Arsenate reductase, an enzyme that converts arsenate to arsenite, offers a binder a difficult surface at the site considered here. Much of it is positively charged: Arg14, Lys31, Arg57, Lys62 and Arg89 all lie within reach. Between them sit small polar residues such as Thr8, Ser10, Thr11 and Ser58, along with exposed backbone that can hydrogen-bond. Greasy footing is scarce, with Ile63 and the long side chains of Gln59 and Gln60 offering some of what there is. A binder has to decide where to spend charge, where to place a precise polar group, and where to bury something nonpolar.

The protein facing this site is a small helical one of 71 residues, whose first and second helices make the contacts. Nothing here has been tested at the bench: the structures are computed, and every effect on binding is a model's prediction.

Target, arsenate reductase from Flavobacterium: MEFLYLSTCSTCKRIMQLLPKHKDLNFRDVKVNPLSLEEVRQLAALSGSFTALINKRSQQFKISGISSKDLTEAQSEQLLVTHYSYLARPILVIDSHIYIGNSSSTVAAMVNKLT

Starting binder: SEELIEKYEKIVSREFRKALSIVENIIALLHKDGIVSEEQAKQLLSDKTDDLVEMFNNLLNEVIEAIEANQ

Each candidate below is judged against the parent, meaning the best design so far. At the outset, that is the starting binder.

The first candidate combines Phe16→Ala + Glu54→Lys + Leu60→Tyr. In the parent, binder Phe16 on helix 1 packs against target Gln59 and Ile63. On helix 2, Glu54 hydrogen-bonds to target Thr8 and Tyr84 and forms a salt bridge with Lys31, while Leu60 rests on Arg57. With these substitutions, the binder likely ranks far below the parent. The model finds no placement of the new side chains that it trusts, so there are no new contacts to read. One plausible factor is that Lys54 would bring positive charge towards the target's Lys31, but the three changes can't be separated.

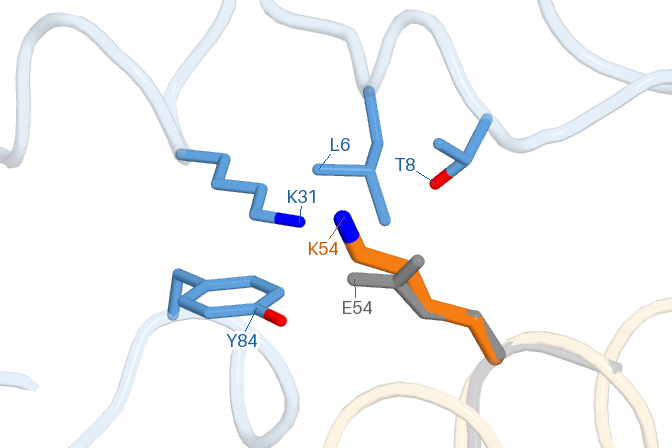
Close-up of Glu54→Lys in the binder, laid onto the parent's pose, with the old side chain in gray, the new one in orange and target Leu6, Thr8, Lys31 and Tyr84 in blue. Dashes in these pictures mark polar contacts in a single prediction; the text follows the consensus of the predictions, so the two can differ.

Next comes Phe56→Gln + Asn57→Ser + Glu65→Tyr, all on helix 2. Binder Phe56 packs on target Gln59. Asn57 hydrogen-bonds to the side chain of Ser58 and the backbone of Gln59, and Glu65 pairs with Arg14 while hydrogen-bonding to Thr11. If I had to sum up this trio in a word, it'd be worse, and by a large predicted margin. Again the new residues can't be placed reliably. Losing the negative charge of Glu65 beside Arg14 may contribute, though nothing here isolates it from its companions.

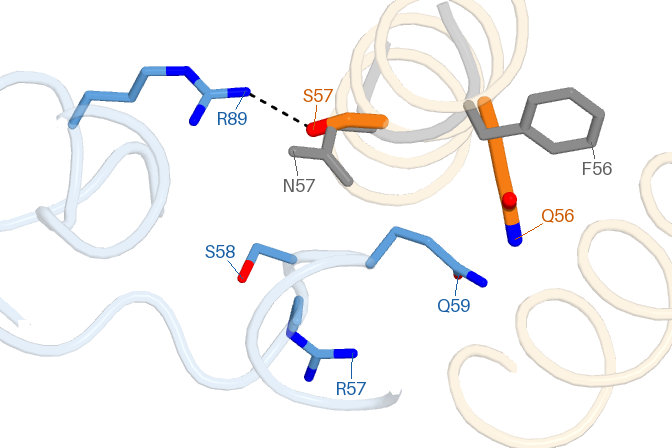
Close-up of Phe56→Gln and Asn57→Ser in the binder, with target Arg57, Ser58, Gln59 and Arg89.

The next candidate carries a single substitution, Asn58→Thr. Binder Asn58 sits on helix 2, where its side chain hydrogen-bonds to the backbone of target Thr8 and Ser10. So here's the deal with the Asn58→Thr variant: it is predicted to bind the target far worse. No dependable arrangement emerges for Thr58. Threonine is polar too, but it lacks asparagine's amide group, which probably matters where the partner is backbone.

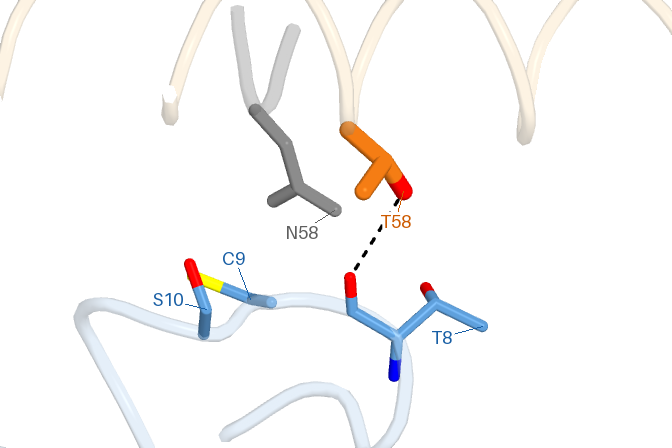
Close-up of Asn58→Thr in the binder, with target Thr8, Cys9 and Ser10.

Phe16 returns in the next candidate, Phe16→Tyr + Asn61→Leu + Ile64→Glu. Phe16 still packs on target Gln59 and Ile63. Asn61, on helix 2, makes only glancing contact with Cys9, Thr11 and Asn102, and Ile64 packs on Arg57. The short version for this combination: likely much worse binding. The model is unsure where any of the new side chains go, so the contacts offer no explanation. Tyr16 keeps the aromatic ring but adds a polar hydroxyl, which may sit poorly against Ile63; the other two changes could be just as responsible.

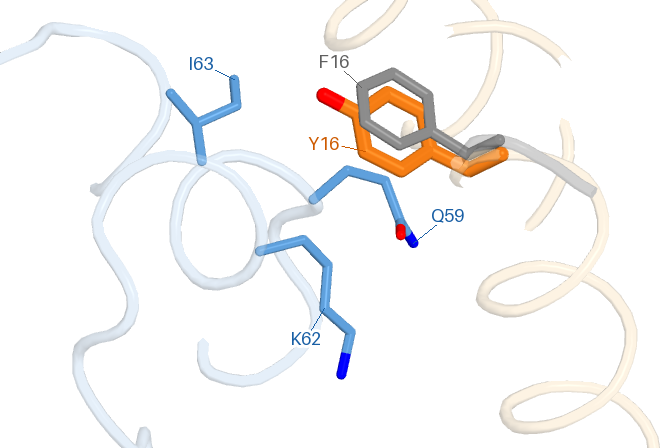
Close-up of Phe16→Tyr in the binder, with target Gln59, Lys62 and Ile63.

Now a conservative swap, Glu62→Asp. Binder Glu62 lies on helix 2 and forms a salt bridge with target Arg14. Glu62→Asp in the binder is likely on par with the parent. Asp62 still pairs with Arg14. Both residues carry the same negative charge, so the shorter side chain seems to cost little here. The parent stays as it was.

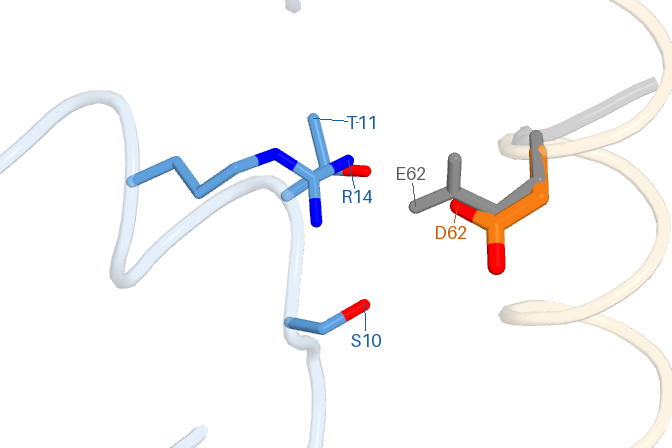
Close-up of Glu62→Asp in the binder, with target Ser10, Thr11 and Arg14.

Glu54→Ser comes next, on its own. As before, binder Glu54 hydrogen-bonds to target Thr8 and Tyr84, packs against both, and pairs with Lys31. Binding to the target is predicted to be diminished by the substitution, a plain loss rather than a drastic one. Ser54 keeps a hydrogen bond to Thr8, but the contacts with Tyr84 and Lys31 are gone. Serine is short and uncharged, so it can't replace the salt bridge, which likely accounts for at least part of the drop.

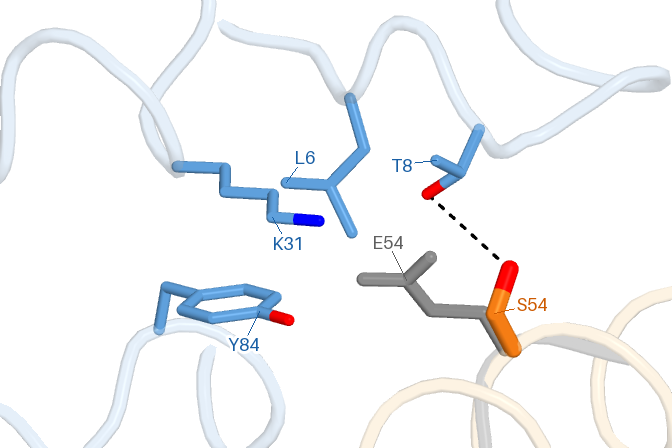
Close-up of Glu54→Ser in the binder, with target Leu6, Thr8, Lys31 and Tyr84.

The next candidate is Asn57→Asp. In the parent, binder Asn57 hydrogen-bonds to target Ser58, packs on it, and hydrogen-bonds to the backbone of Gln59. With Asn57→Asp, the binder likely ranks above the parent. Asp57 keeps all of those contacts and adds a salt bridge with Arg89, while nearby Phe56 loses its packing on Gln59. The two side chains are nearly the same size, so the likely gain is the negative charge facing an arginine. This substitution is carried forward, and the parent now has Asp57.

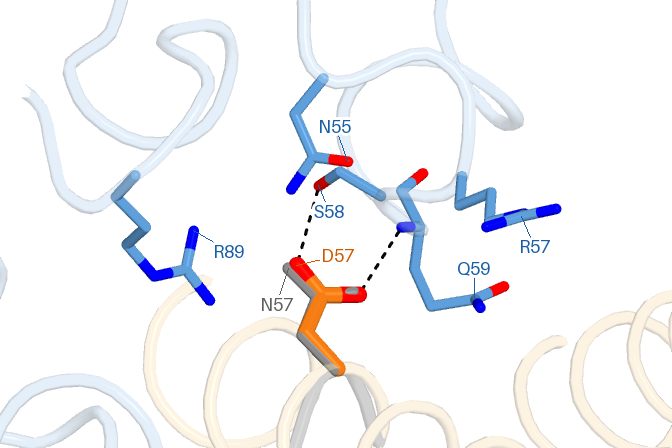
Close-up of Asn57→Asp in the binder, with target Asn55, Arg57, Ser58, Gln59 and Arg89.

Leu29→Asp puts a charge near the end of helix 1, at a position with no steady contact to the target. If I had to sum up Leu29→Asp in a word, it'd be neutral, as far as the model can tell. Asp29 makes no steady contact either. A residue this far from the interface probably has little direct say in binding.

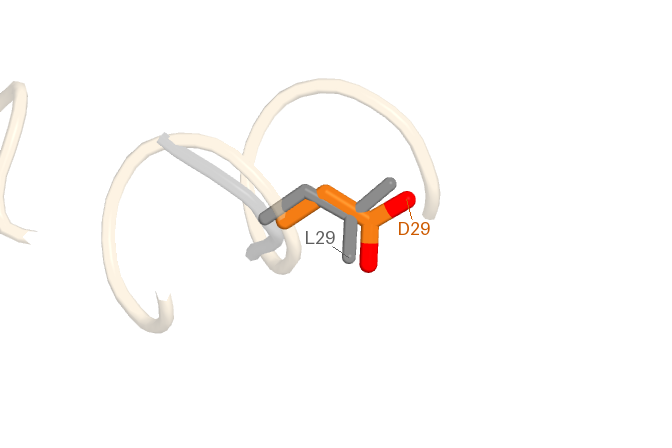
Close-up of Leu29→Asp in the binder, with no target residue close enough to be drawn.

Asp50→Leu changes a residue near the start of helix 2, where binder Asp50 hydrogen-bonds to target His83. So here's the deal with the Asp50→Leu variant: it is predicted to bind the target far worse. Leu50 packs against His83 but can't hydrogen-bond to it through its side chain. Over on helix 1, binder Arg17 also loses its hydrogen bond to the backbone of Lys62. The likely lesson is that greasy contact doesn't make up for the lost polar one.

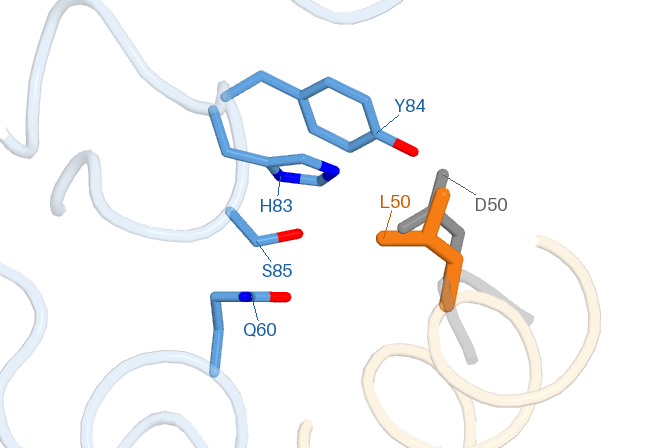
Close-up of Asp50→Leu in the binder, with target Gln60, His83, Tyr84 and Ser85.

The next candidate combines Glu9→Asp + Ser21→Ala + Met55→Lys. Binder Glu9, on helix 1, packs on target Arg57 and forms salt bridges with both Arg57 and Lys62. Ser21 on helix 1 and Met55 on helix 2 have no steady contact with the target. The short version for this trio: likely better binding. Asp9 keeps the salt bridge with Lys62 but gives up Arg57, and the other two new residues still touch nothing steadily. The contacts therefore don't explain the gain, and no single change can claim it. All three are carried forward with Asp57 into the new parent.

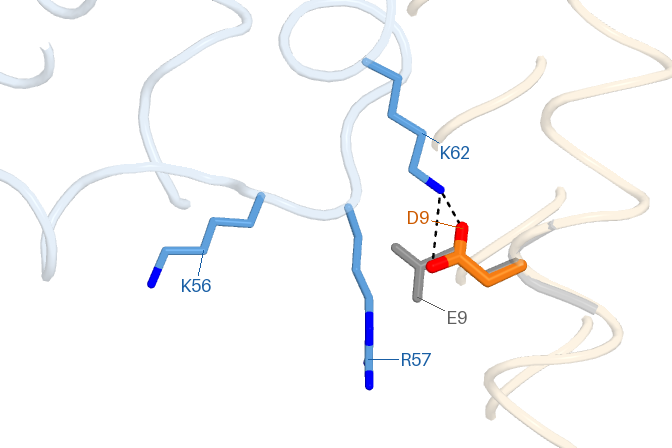
Close-up of Glu9→Asp in the binder, with target Lys56, Arg57 and Lys62.

Phe16→Gln tests the helix 1 aromatic alone. Binder Phe16 still packs on target Gln59 and Ile63. Phe16→Gln in the binder is likely a far poorer binder than the parent. The model offers no reliable position for Gln16. Glutamine is polar and has no ring, so it is probably a weak substitute for phenylalanine against Ile63.

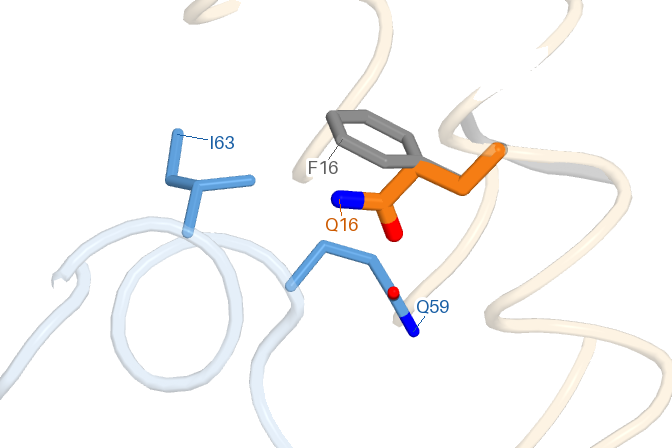
Close-up of Phe16→Gln in the binder, laid onto the parent's pose, with target Gln59 and Ile63.

Another trio follows on helix 2: Val53→Ala + Glu54→Met + Phe56→Trp. Binder Val53 packs on target Gln59 and Gln60. Glu54 hydrogen-bonds to Thr8 and Tyr84 and pairs with Lys31, and Phe56 now only grazes Gln59. Binding to the target is predicted to be strongly diminished by the combination. Ala53 keeps Gln60 but loses Gln59, Met54 retains only its packing on Thr8, and Trp56 grazes Gln59 much as before. Asp50 gains a hydrogen bond to Gln60, while Asp57 loses the one to Ser58. Uncharged Met54 can't pair with Lys31, a likely contributor, but the shares can't be divided.

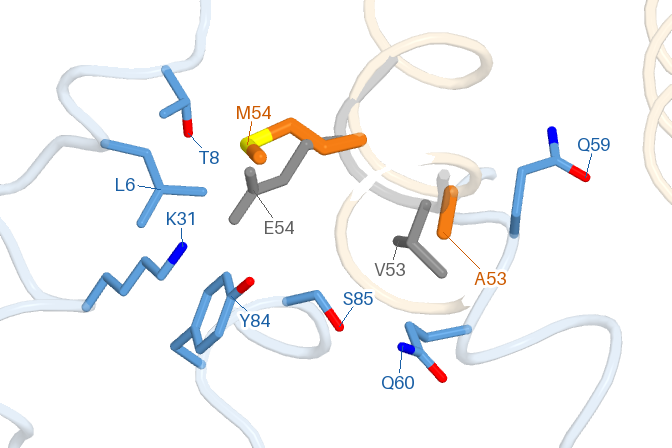
Close-up of Val53→Ala and Glu54→Met in the binder, with target Leu6, Thr8, Lys31, Gln59, Gln60, Tyr84 and Ser85.

Val53→Ala then appears by itself, with the same starting contacts to target Gln59 and Gln60. With Val53→Ala, the binder likely ranks below the parent, by a plain margin. Ala53 packs only on Gln60. Around it, Asp50 gains a hydrogen bond to Gln60, Glu54 packs on Tyr84 and Phe56 packs on Gln59, but Asp57 loses its hydrogen bond to Ser58. Alanine is smaller than valine, and the lost nonpolar surface probably outweighs those gains.

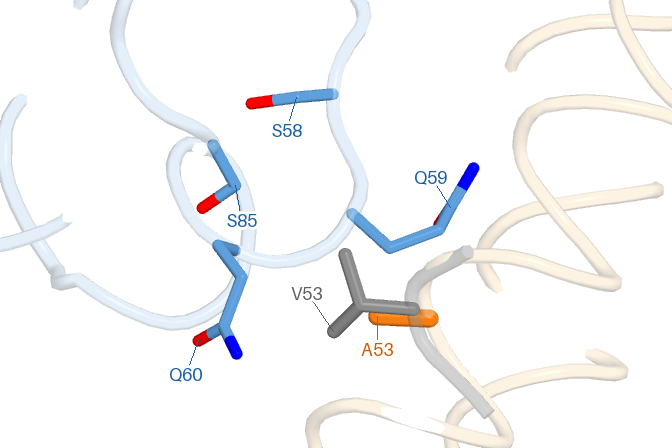
Close-up of Val53→Ala in the binder, with target Ser58, Gln59, Gln60 and Ser85.

Asp50 is revisited in Glu2→Leu + Ile5→Leu + Asp50→Pro. In the current parent, binder Glu2 forms a salt bridge with target Arg57, Ile5 brushes the same arginine, and Asp50 hydrogen-bonds to His83. If I had to sum up this trio in a word, it'd be worse, again by a large predicted margin. Leu2 and Leu5 make no steady contact, and Pro50 packs on His83 without the hydrogen bond. Glu54 gains packing on Tyr84. Proline also tends to disturb helices, which may add to the damage, though the three changes remain entangled.

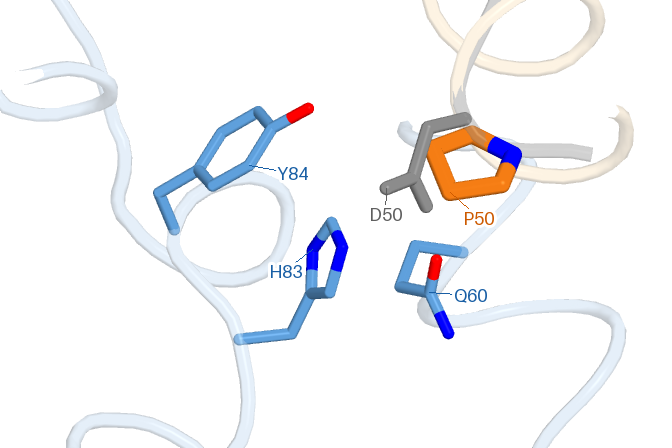
Close-up of Asp50→Pro in the binder, with target Gln60, His83 and Tyr84.

Asn61→Asp changes a helix 2 residue that only skims target Cys9, Thr11 and Asn102. So here's the deal with the Asn61→Asp variant: it is predicted to bind the target about the same. Asp61 does pick up a hydrogen bond to Thr11 and packs on it. Why that brings no gain isn't clear from the contacts. The parent is unchanged.

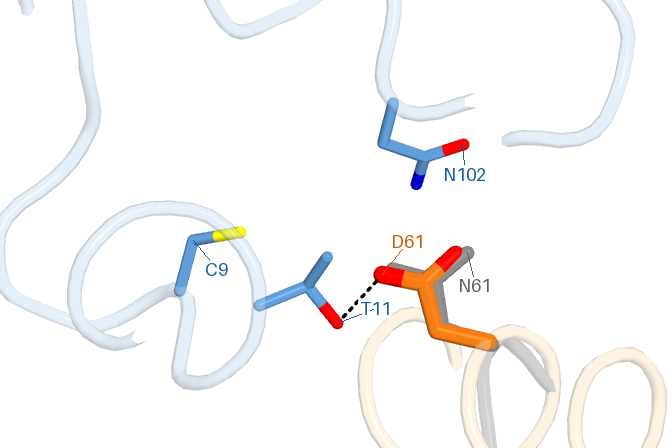
Close-up of Asn61→Asp in the binder, with target Cys9, Thr11 and Asn102.

The next candidate is Ser13→Asn + Leu60→Pro + Glu62→Leu. Binder Ser13, on helix 1, lightly touches target Gln59 and Lys62. On helix 2, Leu60 packs on Arg57, and Glu62 now sits only loosely near Ser10. The short version for this set: likely worse binding, a plain loss. Asn13 gains a hydrogen bond to Gln59 and packs on Lys62. Asn58 and Asn61 also pick up hydrogen bonds, to Ser10 and Thr11. Against that, Pro60 hardly meets Arg57, Leu62 has no steady contact, and Asp57 loses its salt bridge with Arg89. That last loss may weigh most, but which substitution causes it can't be said.

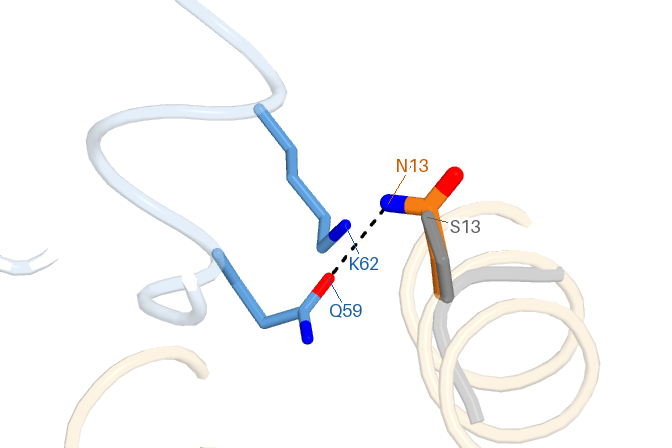
Close-up of Ser13→Asn in the binder, with target Gln59 and Lys62.

Phe56→Tyr is a single change on helix 2, where binder Phe56 makes slight contact with target Gln59. Phe56→Tyr in the binder is likely on par with the parent. Tyr56 packs more firmly on Gln59, yet no benefit is predicted. The aromatic ring is kept, which may be why the added hydroxyl does no harm.

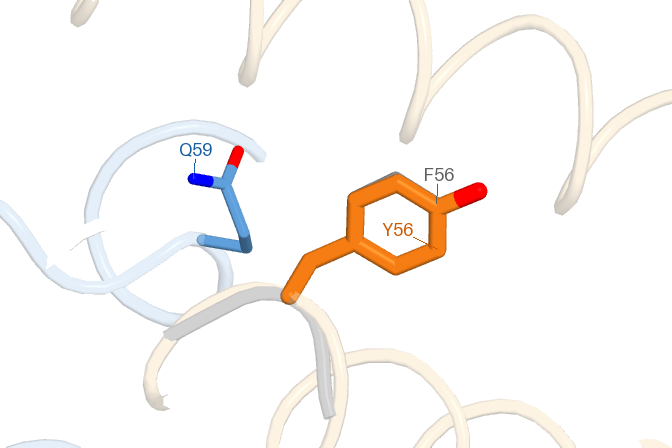
Close-up of Phe56→Tyr in the binder, with target Gln59.

Ala19→Asp changes a helix 1 residue with no steady contact to the target. Binding to the target is predicted to be unaffected by it. Asp19 doesn't reach the target either, so its charge probably has no partner there to help or hinder.

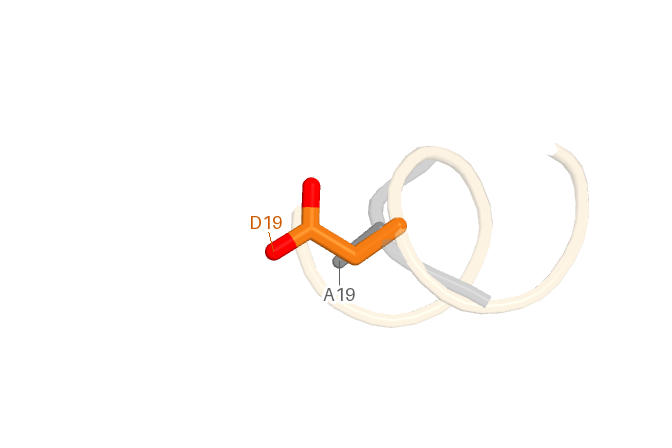
Close-up of Ala19→Asp in the binder, with no target residue close enough to be drawn.

The best design overall is therefore the parent that emerged from the Glu9→Asp + Ser21→Ala + Met55→Lys candidate, which also carries Asn57→Asp. It is predicted to bind far better than the starting binder.

Final binder: SEELIEKYDKIVSREFRKALAIVENIIALLHKDGIVSEEQAKQLLSDKTDDLVEKFDNLLNEVIEAIEANQ

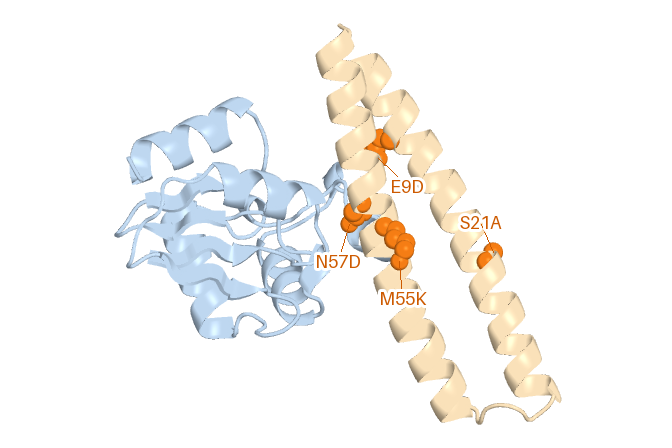
The whole final complex, with the target in pale blue, the binder in pale orange and the side chains that differ from the start as orange spheres.

What does this target want from a binder? The predictions favor acids placed opposite its basic residues. At position 57, aspartate keeps asparagine's hydrogen bonds and adds a partner for Arg89, the clearest single gain here. At position 54, glutamate serves Thr8, Tyr84 and Lys31 together; serine alone is predicted to weaken binding, and lysine and methionine both appear in losing combinations. Position 9 seems to accept aspartate, which still pairs with Lys62, though its own contribution was never isolated.

Other positions call for a specific polar group. Position 50 favors aspartate, which hydrogen-bonds to His83; leucine alone is predicted to be very costly, and proline fares badly in company. Position 58 favors asparagine, which reaches the backbone of Thr8 and Ser10, and even threonine is a poor stand-in.

The nonpolar spots are few but demanding. Position 16 favors phenylalanine against Gln59 and Ile63: glutamine alone is predicted to be far worse, and alanine and tyrosine both sit in failing combinations. Position 53 favors valine over the smaller alanine.

Elsewhere there is more freedom. Glutamate and aspartate look interchangeable at position 62, as do phenylalanine and tyrosine at 56 and asparagine and aspartate at 61. Positions 19 and 29, away from the target, tolerate an added charge. The things to avoid are trading a well-placed acid or amide for grease, trimming the few nonpolar contacts, and assuming that an extra contact will always mean tighter predicted binding.